# Editing an antibody Fv against a Burkholderiales phage tail assembly protein

The target was a phage tail assembly protein from Burkholderiales, possibly just one domain of it.

Target sequence: MAKLTLKHPLVVGKTTIAHLTFREYTTAEDYLAFDKRGGVAQRIALIASMTGTDEELVKRLRGPDYRRAEKMADGLMAADEDEAGDGAGDESDTSPEDPQAAEAQKK

Starting Fv, numbered sequentially along each chain: VH: QVQLVQSGAEVKKPGASVKVSCKASGYTSTEPYLNWVRQAPGQGLEWMGDINLEKGKIQYDKKFQGRVTMTRDTSISTAYMELSRLRSDDTAVYYCARDGRSPNRVYGIDVWGQGTTVTVSS VL: DIQMTQSPSFLSASVGDRVTITCRASQGISSFLAWYQQKPEKAPKRLIYAASTLQSGVPSRFSGSGSGTEFTLTISSLQPEDFATYYCQQDYSSLYTFGQGTKLEIK

Predicted structure:
Amino acid sequence: MAKLTLKHPLVVGKTTIAHLTFREYTTAEDYLAFDKRGGVAQRIALIASMTGTDEELVKRLRGPDYRRAEKMADGLMAADEDEAGDGAGDESDTSPEDPQAAEAQKK
Amino acid sequence: QVQLVQSGAEVKKPGASVKVSCKASGYTSTEPYLNWVRQAPGQGLEWMGDINLEKGKIQYDKKFQGRVTMTRDTSISTAYMELSRLRSDDTAVYYCARDGRSPNRVYGIDVWGQGTTVTVSS
Amino acid sequence: DIQMTQSPSFLSASVGDRVTITCRASQGISSFLAWYQQKPEKAPKRLIYAASTLQSGVPSRFSGSGSGTEFTLTISSLQPEDFATYYCQQDYSSLYTFGQGTKLEIK
């Protein structure tokens, strides 16, 4: 799990956010972001969920910081996909009981 | 869990000063902002200012600049607000109120003291 | 300073009614707005923060909406314990300001 240092810290009121901290793991709750419309809206919700950061703050990220956060979120999703497909299978073995496969179908 | 306990009610004459204390427990040093808010009888809430309990930095609302002093004593987890040159219209309940912060959230008031009634009468 | 103006100042309603209280900011404050409930001789209690996020332990009949300069607190079905004074407050600036309050009385 990584700390993303923002090149352009978020400052609102008393708060300065200089870092986003992604969890070492994802949960099915993070995958609720896929119920959002639009690709950017989904990514904002995912970043917000994975870092515990309000979506309104994530929306204020400067472009370069947003893209770095998006890349980290995508990396966690890719790690999930690798572990779910662990060497033996392909997408043909997806089932309703697999939360990652079920969440991915919502896209 | 944060609790804020304030000093007892005060009765003062015009021209005097009052010093209200606010003792905190259960608060971490990473969430340091304490606000002072007052409420005159039958009136709304009025933000007076804040102090960073860790670093000591202070902001006052312009209305109170020059009459209010906010301090803290970190050794006993206590903050103080002193209002000088009291007038009858300073009669109010004075609250201390602490900001809370969830991870990567904007600070905002989430815990209030019980209030301290200050009555200024001739 | 950012001025917060509530309307109405007084509201008379019956148990079971749906009520709406409006708060306007003198400039854009994004979603950095909180709603407080205060009963007589008690300290205020936060109901909603970030314009629409319900404080833990607050009944789901309370909801908030709005962004920018106009915000709304809604109580979907009034209960006897909801008769109180309600305040909005902006935390967009480090210099906090409150609305003047809305007293909700039993009809």

All structures and binding changes here were computer predictions, not lab measurements.

## 1. Light S30→I

In the starting design, which served as the first reference, light S30 in CDR-L1 only grazed target E56. Carrying S30→I, the Fv was predicted to bind more strongly, and this mutant became the reference. The isoleucine rested against target D54, E56 and L57, so its larger, nonpolar side chain probably covered surface that serine could not reach.

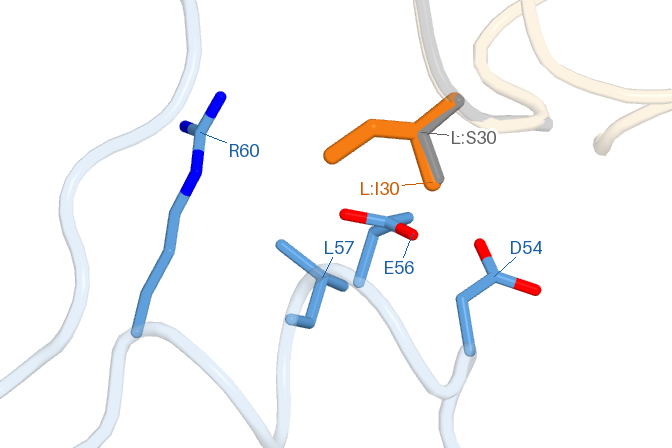
Light S30→I near target D54, E56, L57 and R60, with the old binder laid onto the new pose (old side chain gray, new one orange, target residues blue). Throughout, dashed lines are the polar contacts of just the one model drawn; some don't hold up in repeat predictions, and the text doesn't count them.

## 2. Heavy Y33→L

Heavy Y33 in CDR-H1 lay against target K14. My read on Y33→L: probably a large loss in affinity, so tyrosine stayed. The mutant had no reliable bound pose. A flat aromatic ring may support the long lysine side chain in a way that branched leucine cannot.

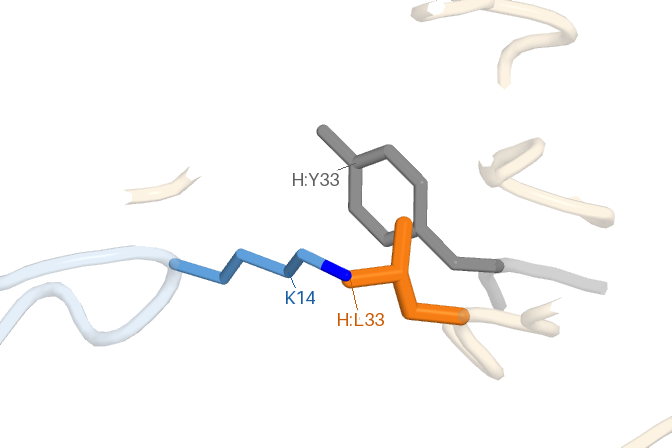
Heavy Y33→L beside target K14.

## 3. Light F32→P

Light F32 in CDR-L1 covered target V12 and L57. Given F32→P, the mutant was expected to fall short of the reference in binding, and it was dropped. Proline kept V12 but lost L57, and the pose shifted: CDR-H3 picked up contacts while light S94 left target G13. Proline likely covered less of the hydrophobic patch and may also have bent the loop.

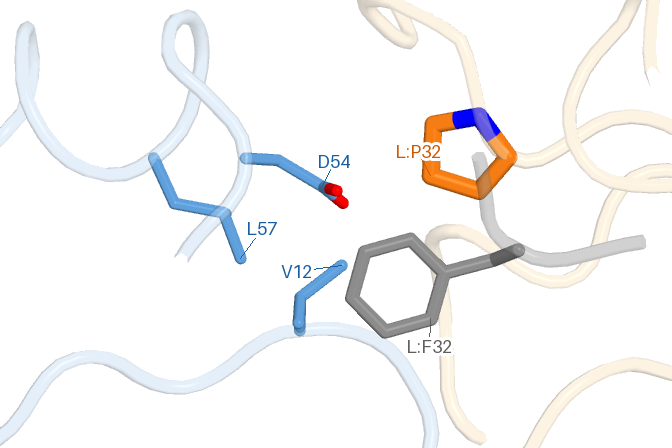
Light F32→P with target V12, D54 and L57.

## 4. Heavy D99→K

Heavy D99 in CDR-H3 formed a salt bridge with target K14. With D99→K, the Fv was predicted to be a far weaker binder, and the reference stood. No dependable pose emerged. Reversing the charge presumably replaced attraction to K14 with repulsion.

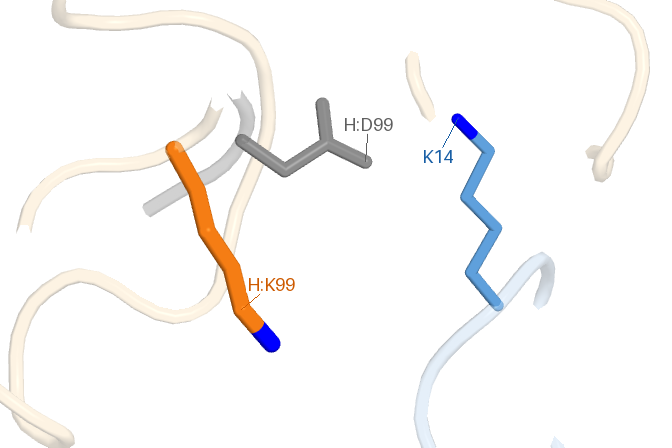
Heavy D99→K beside target K14, with the mutant laid onto the earlier design's pose.

## 5. Light Y92→D

Light Y92 in CDR-L3 touched target V12 and R60, hydrogen-bonded to R60, and shared a backbone hydrogen bond with target G13. The prediction for Y92→D was a large drop in affinity, so the edit was discarded. The Fv could not be placed with confidence. Aspartate might seem a good partner for arginine, but it was probably too short and polar to replace the ring's packing.

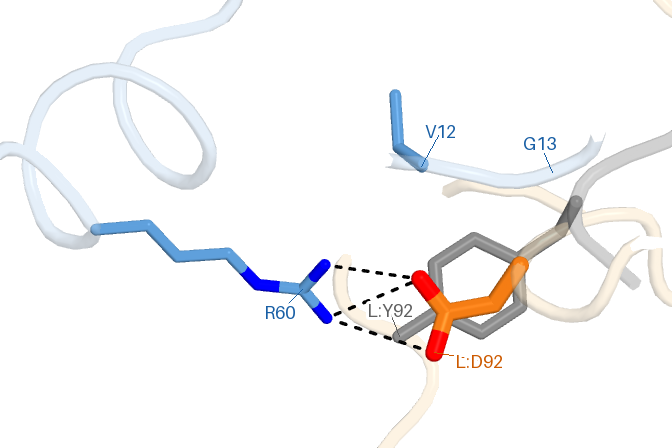
Light Y92→D with target V12, G13 and R60.

## 6. Light Y96→A

Light Y96 in CDR-L3 sat against target K14. Given Y96→A, binding was expected to fall far below that of the reference, which was kept. The mutant's pose was uncertain. Trimming the ring to a methyl group likely removed one wall of the pocket around the lysine.

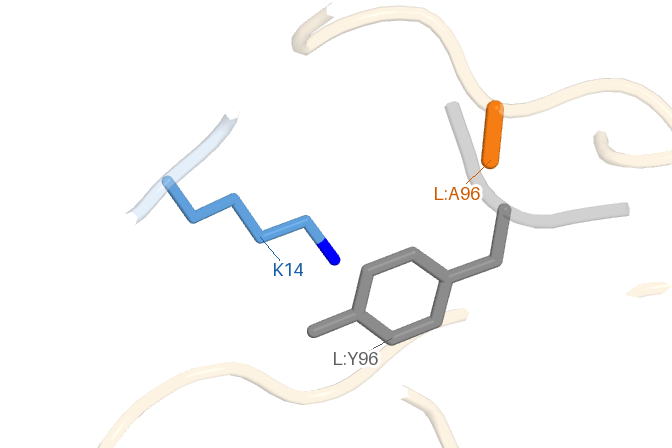
Light Y96→A beside target K14.

## 7. Light Y96→N

This edit replaced the same tyrosine against target K14 with a mid-sized polar residue. Carrying Y96→N, the Fv was modelled as a much weaker binder, so tyrosine remained. Again there was no trustworthy pose. Together with the alanine result, this suggested that the position needed the ring's broad surface, which an amide could not supply.

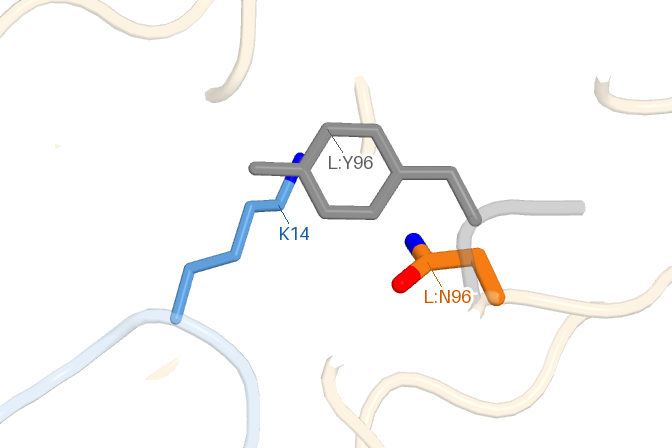
Light Y96→N beside target K14.

## 8. Light S31→Y

Light S31 in CDR-L1 hydrogen-bonded to target D54. I read S31→Y as a probable loss in affinity, and it was not kept. Tyrosine leaned on D54, but the hydrogen bond was gone. The carboxylate was likely better served by a small, well-placed hydroxyl than by a bulky ring.

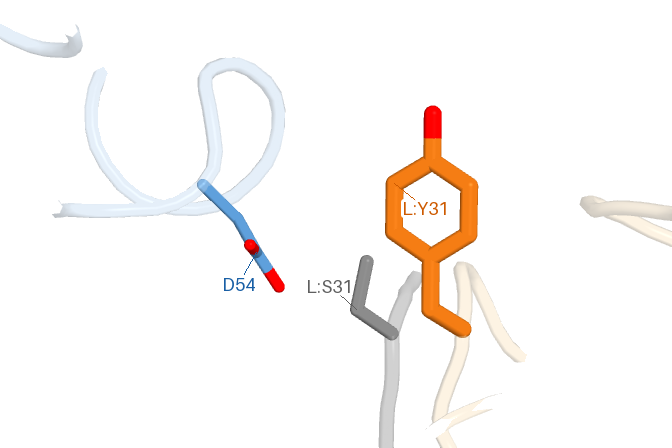
Light S31→Y beside target D54.

## 9. Light S94→H

Light S94 in CDR-L3 rested on target G13. Given S94→H, the mutant was expected to far surpass the reference in binding, and it took over that role, with light I30 retained. Histidine packed against target K14 instead. CDR-H3 also gained contacts: heavy N104 hydrogen-bonded to the target A18 backbone, heavy R105 met target T15, and heavy V106 met K14. The gain may have come from both a more enclosed lysine and a better-seated heavy loop.

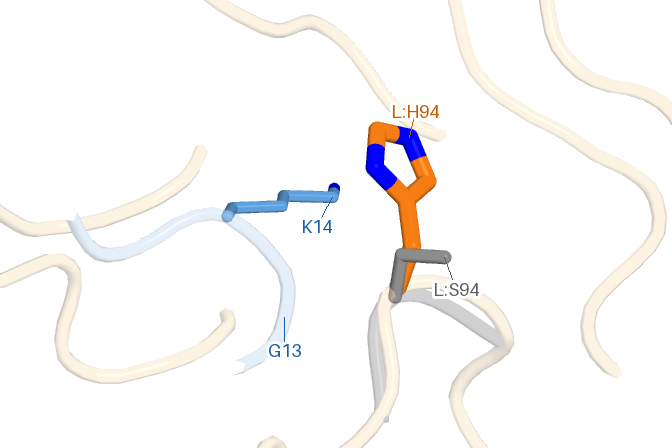
Light S94→H with target G13 and K14.

## 10. Heavy N104→D

Heavy N104 in CDR-H3 touched target I17 and hydrogen-bonded to the backbone of target A18 and H19. With N104→D, the Fv was predicted to bind about as well as the reference, which stayed in place. Aspartate traded those contacts for a hydrogen bond to H19. Apparently a polar residue of similar size could find a comparable arrangement.

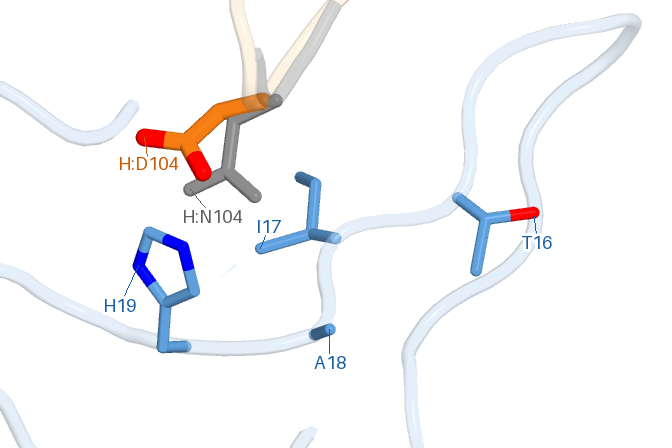
Heavy N104→D with target T16, I17, A18 and H19.

## 11. Heavy R105→L

Heavy R105 in CDR-H3 lay along target T15 and formed a salt bridge with target D54. My read on R105→L: probably a large loss in affinity, so arginine stayed. Leucine only brushed T15 and could not pair with D54. Heavy N104 also lost target I17 and A18, and heavy V106 lost target K14, suggesting that arginine helped hold its neighbours in place.

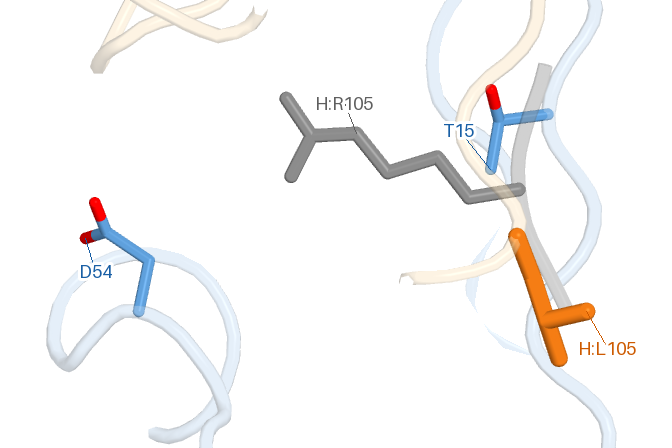
Heavy R105→L with target T15 and D54.

## 12. Heavy R105→Y

Here tyrosine replaced the arginine that spanned target T15 and D54. Given R105→Y, the mutant was expected to trail the reference in binding and was set aside. The ring contacted target V12, T15, I17 and L57, but the salt bridge vanished, as did heavy N104's contacts with target I17, A18 and H19. The extra packing may have softened the loss relative to leucine without making up for the charge.

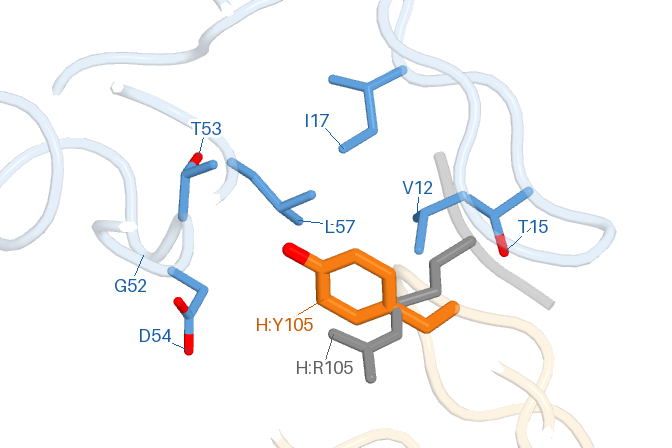
Heavy R105→Y among target residues including V12, T15, I17, D54 and L57.

## 13. Heavy P103→E

Heavy P103 in CDR-H3 had no consistent contact with the target. Carrying P103→E, the Fv was predicted to be a stronger binder, and the edit joined light I30 and H94 in the new reference. Glutamate merely skimmed target H19 and T21, too little to explain the gain. Removing proline's backbone constraint may have helped the loop settle.

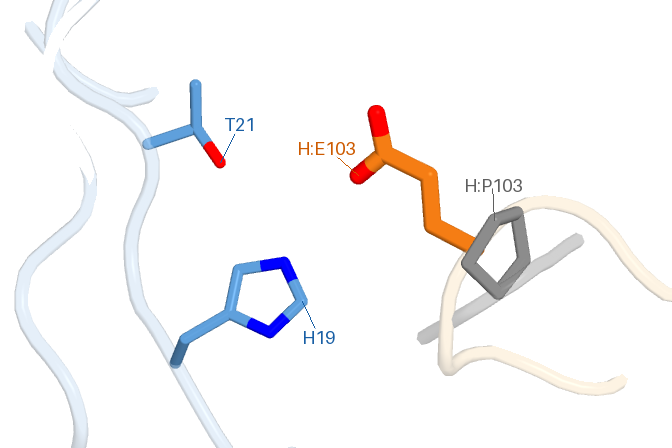
Heavy P103→E near target H19 and T21.

## 14. Heavy N104→D

With heavy E103 now next door, heavy N104 simply rested on target I17. I read N104→D in this background as probably no real change in affinity, and it was not adopted. Aspartate kept I17 and added hydrogen bonds to the backbone of target A18 and H19. Extra modelled bonds need not help, perhaps because polar groups give up water to form them.

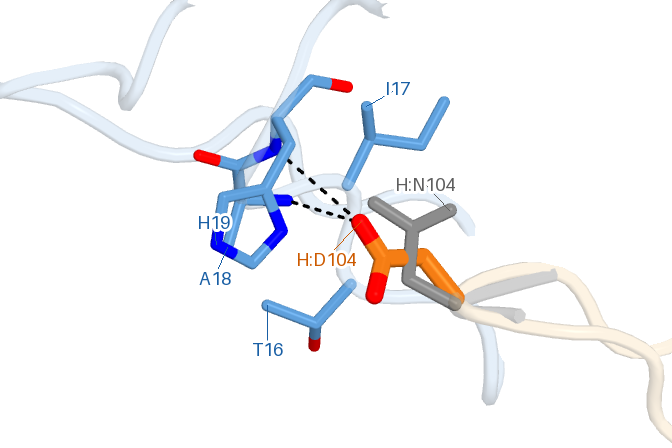
Heavy N104→D alongside target T16, I17, A18 and H19.

## 15. Light F32→Y

This edit added a hydroxyl to light F32, the ring covering target V12 and L57. Given F32→Y, the mutant was expected to bind less well than the reference, so phenylalanine stayed. Tyrosine touched the same residues, leaving the loss unexplained by contacts. Burying a hydroxyl at a hydrophobic patch was one possible cost.

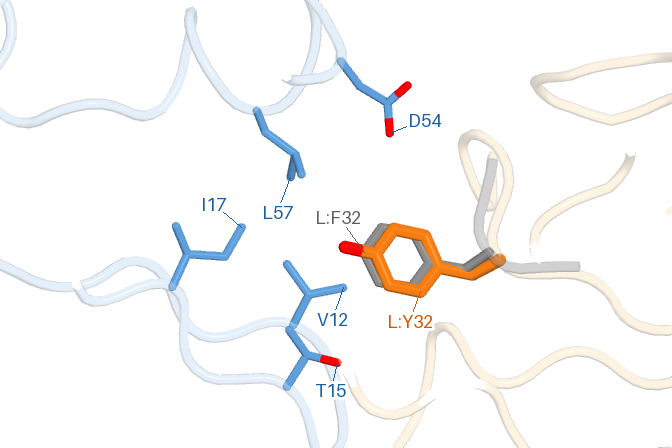
Light F32→Y with target V12, T15, I17, D54 and L57.

## 16. Heavy N104→F

Heavy N104, still against target I17, was exchanged for a large aromatic residue. With N104→F, the Fv was modelled as a weaker binder, and the reference held. Phenylalanine made only glancing contact with target T15, T16, I17, H19 and T21. Unlike asparagine or aspartate, it was probably too bulky to sit snugly along this strand.

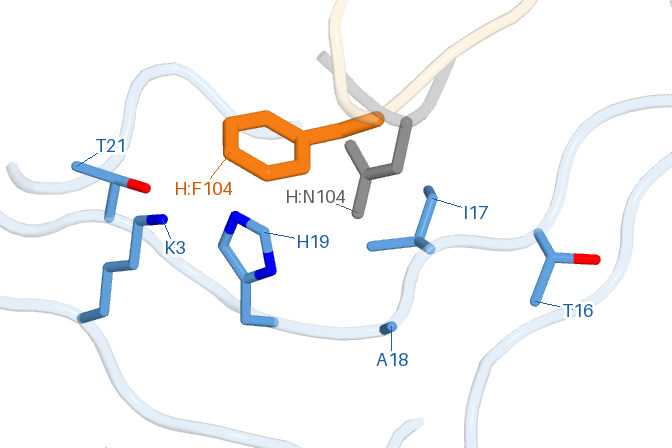
Heavy N104→F with target K3, T16, I17, A18, H19 and T21.

## 17. Heavy R105→V

In the reference, heavy R105 still touched target T15 and paired with target D54. My read on R105→V: probably a loss in affinity, and the edit was left out. Valine kept T15 but lost the salt bridge, and light S31 also lost its hydrogen bond to D54. Heavy R101 gained a hydrogen bond to the target K14 backbone, while heavy N104 moved from target I17 to T16. As with leucine and tyrosine, the missing charge pair was the likely problem.

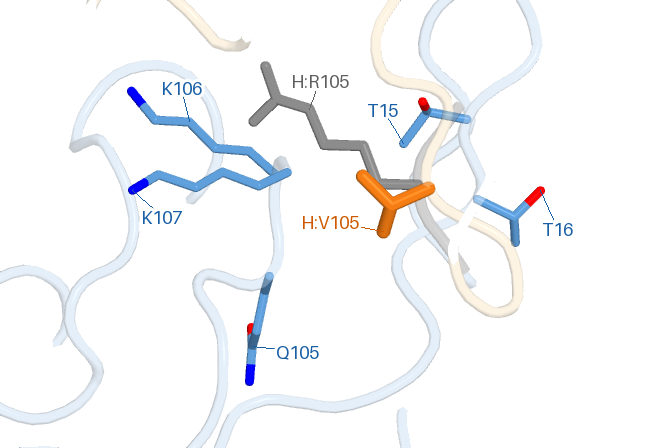
Heavy R105→V with target residues including T15 and T16, with the old binder laid onto the new pose.

## The final design and what the predictions favor

The best design carried light S30→I/light S94→H/heavy P103→E. It was predicted to bind far better than the starting Fv, with a confidently modelled interface.

Final sequence: VH: QVQLVQSGAEVKKPGASVKVSCKASGYTSTEPYLNWVRQAPGQGLEWMGDINLEKGKIQYDKKFQGRVTMTRDTSISTAYMELSRLRSDDTAVYYCARDGRSENRVYGIDVWGQGTTVTVSS VL: DIQMTQSPSFLSASVGDRVTITCRASQGIISFLAWYQQKPEKAPKRLIYAASTLQSGVPSRFSGSGSGTEFTLTISSLQPEDFATYYCQQDYSHLYTFGQGTKLEIK

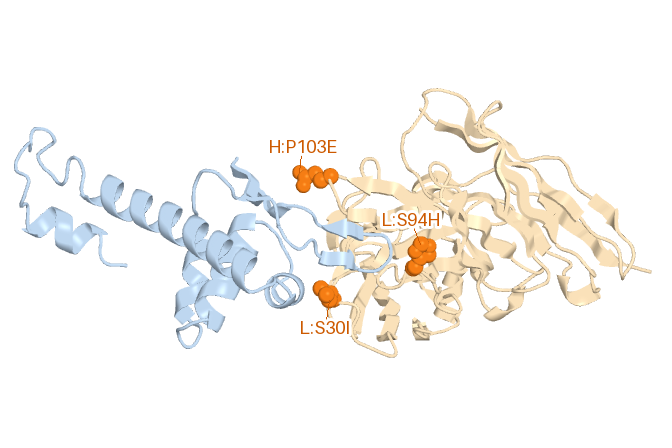
The whole final complex, with the target pale blue, the binder pale orange and the side chains that differ from the start as orange spheres.

Above all, the predictions favor an acidic, ring-lined pocket around target K14. Heavy D50 and D99 supplied salt bridges and heavy N35 a hydrogen bond, while heavy Y33, heavy V106, light H94 and light Y96 formed the walls. Heavy N35, D50 and V106 were never edited, so their roles rest on the modelled structure alone.

Around target V12 and L57, they favor nonpolar bulk at light I30 and F32, with light Y92 reaching from V12 to target R60. Target D54 was best matched by arginine at heavy 105 and serine at light 31. Heavy 104 accepted either asparagine or aspartate, and heavy 103 did better as glutamate than as proline.

The predictions argue against putting a positive charge at heavy 99, removing the interface's aromatic rings, or adding a hydroxyl to light F32. They also disfavor a bulky ring at heavy 104, and trading either polar partner of target D54 for packing alone.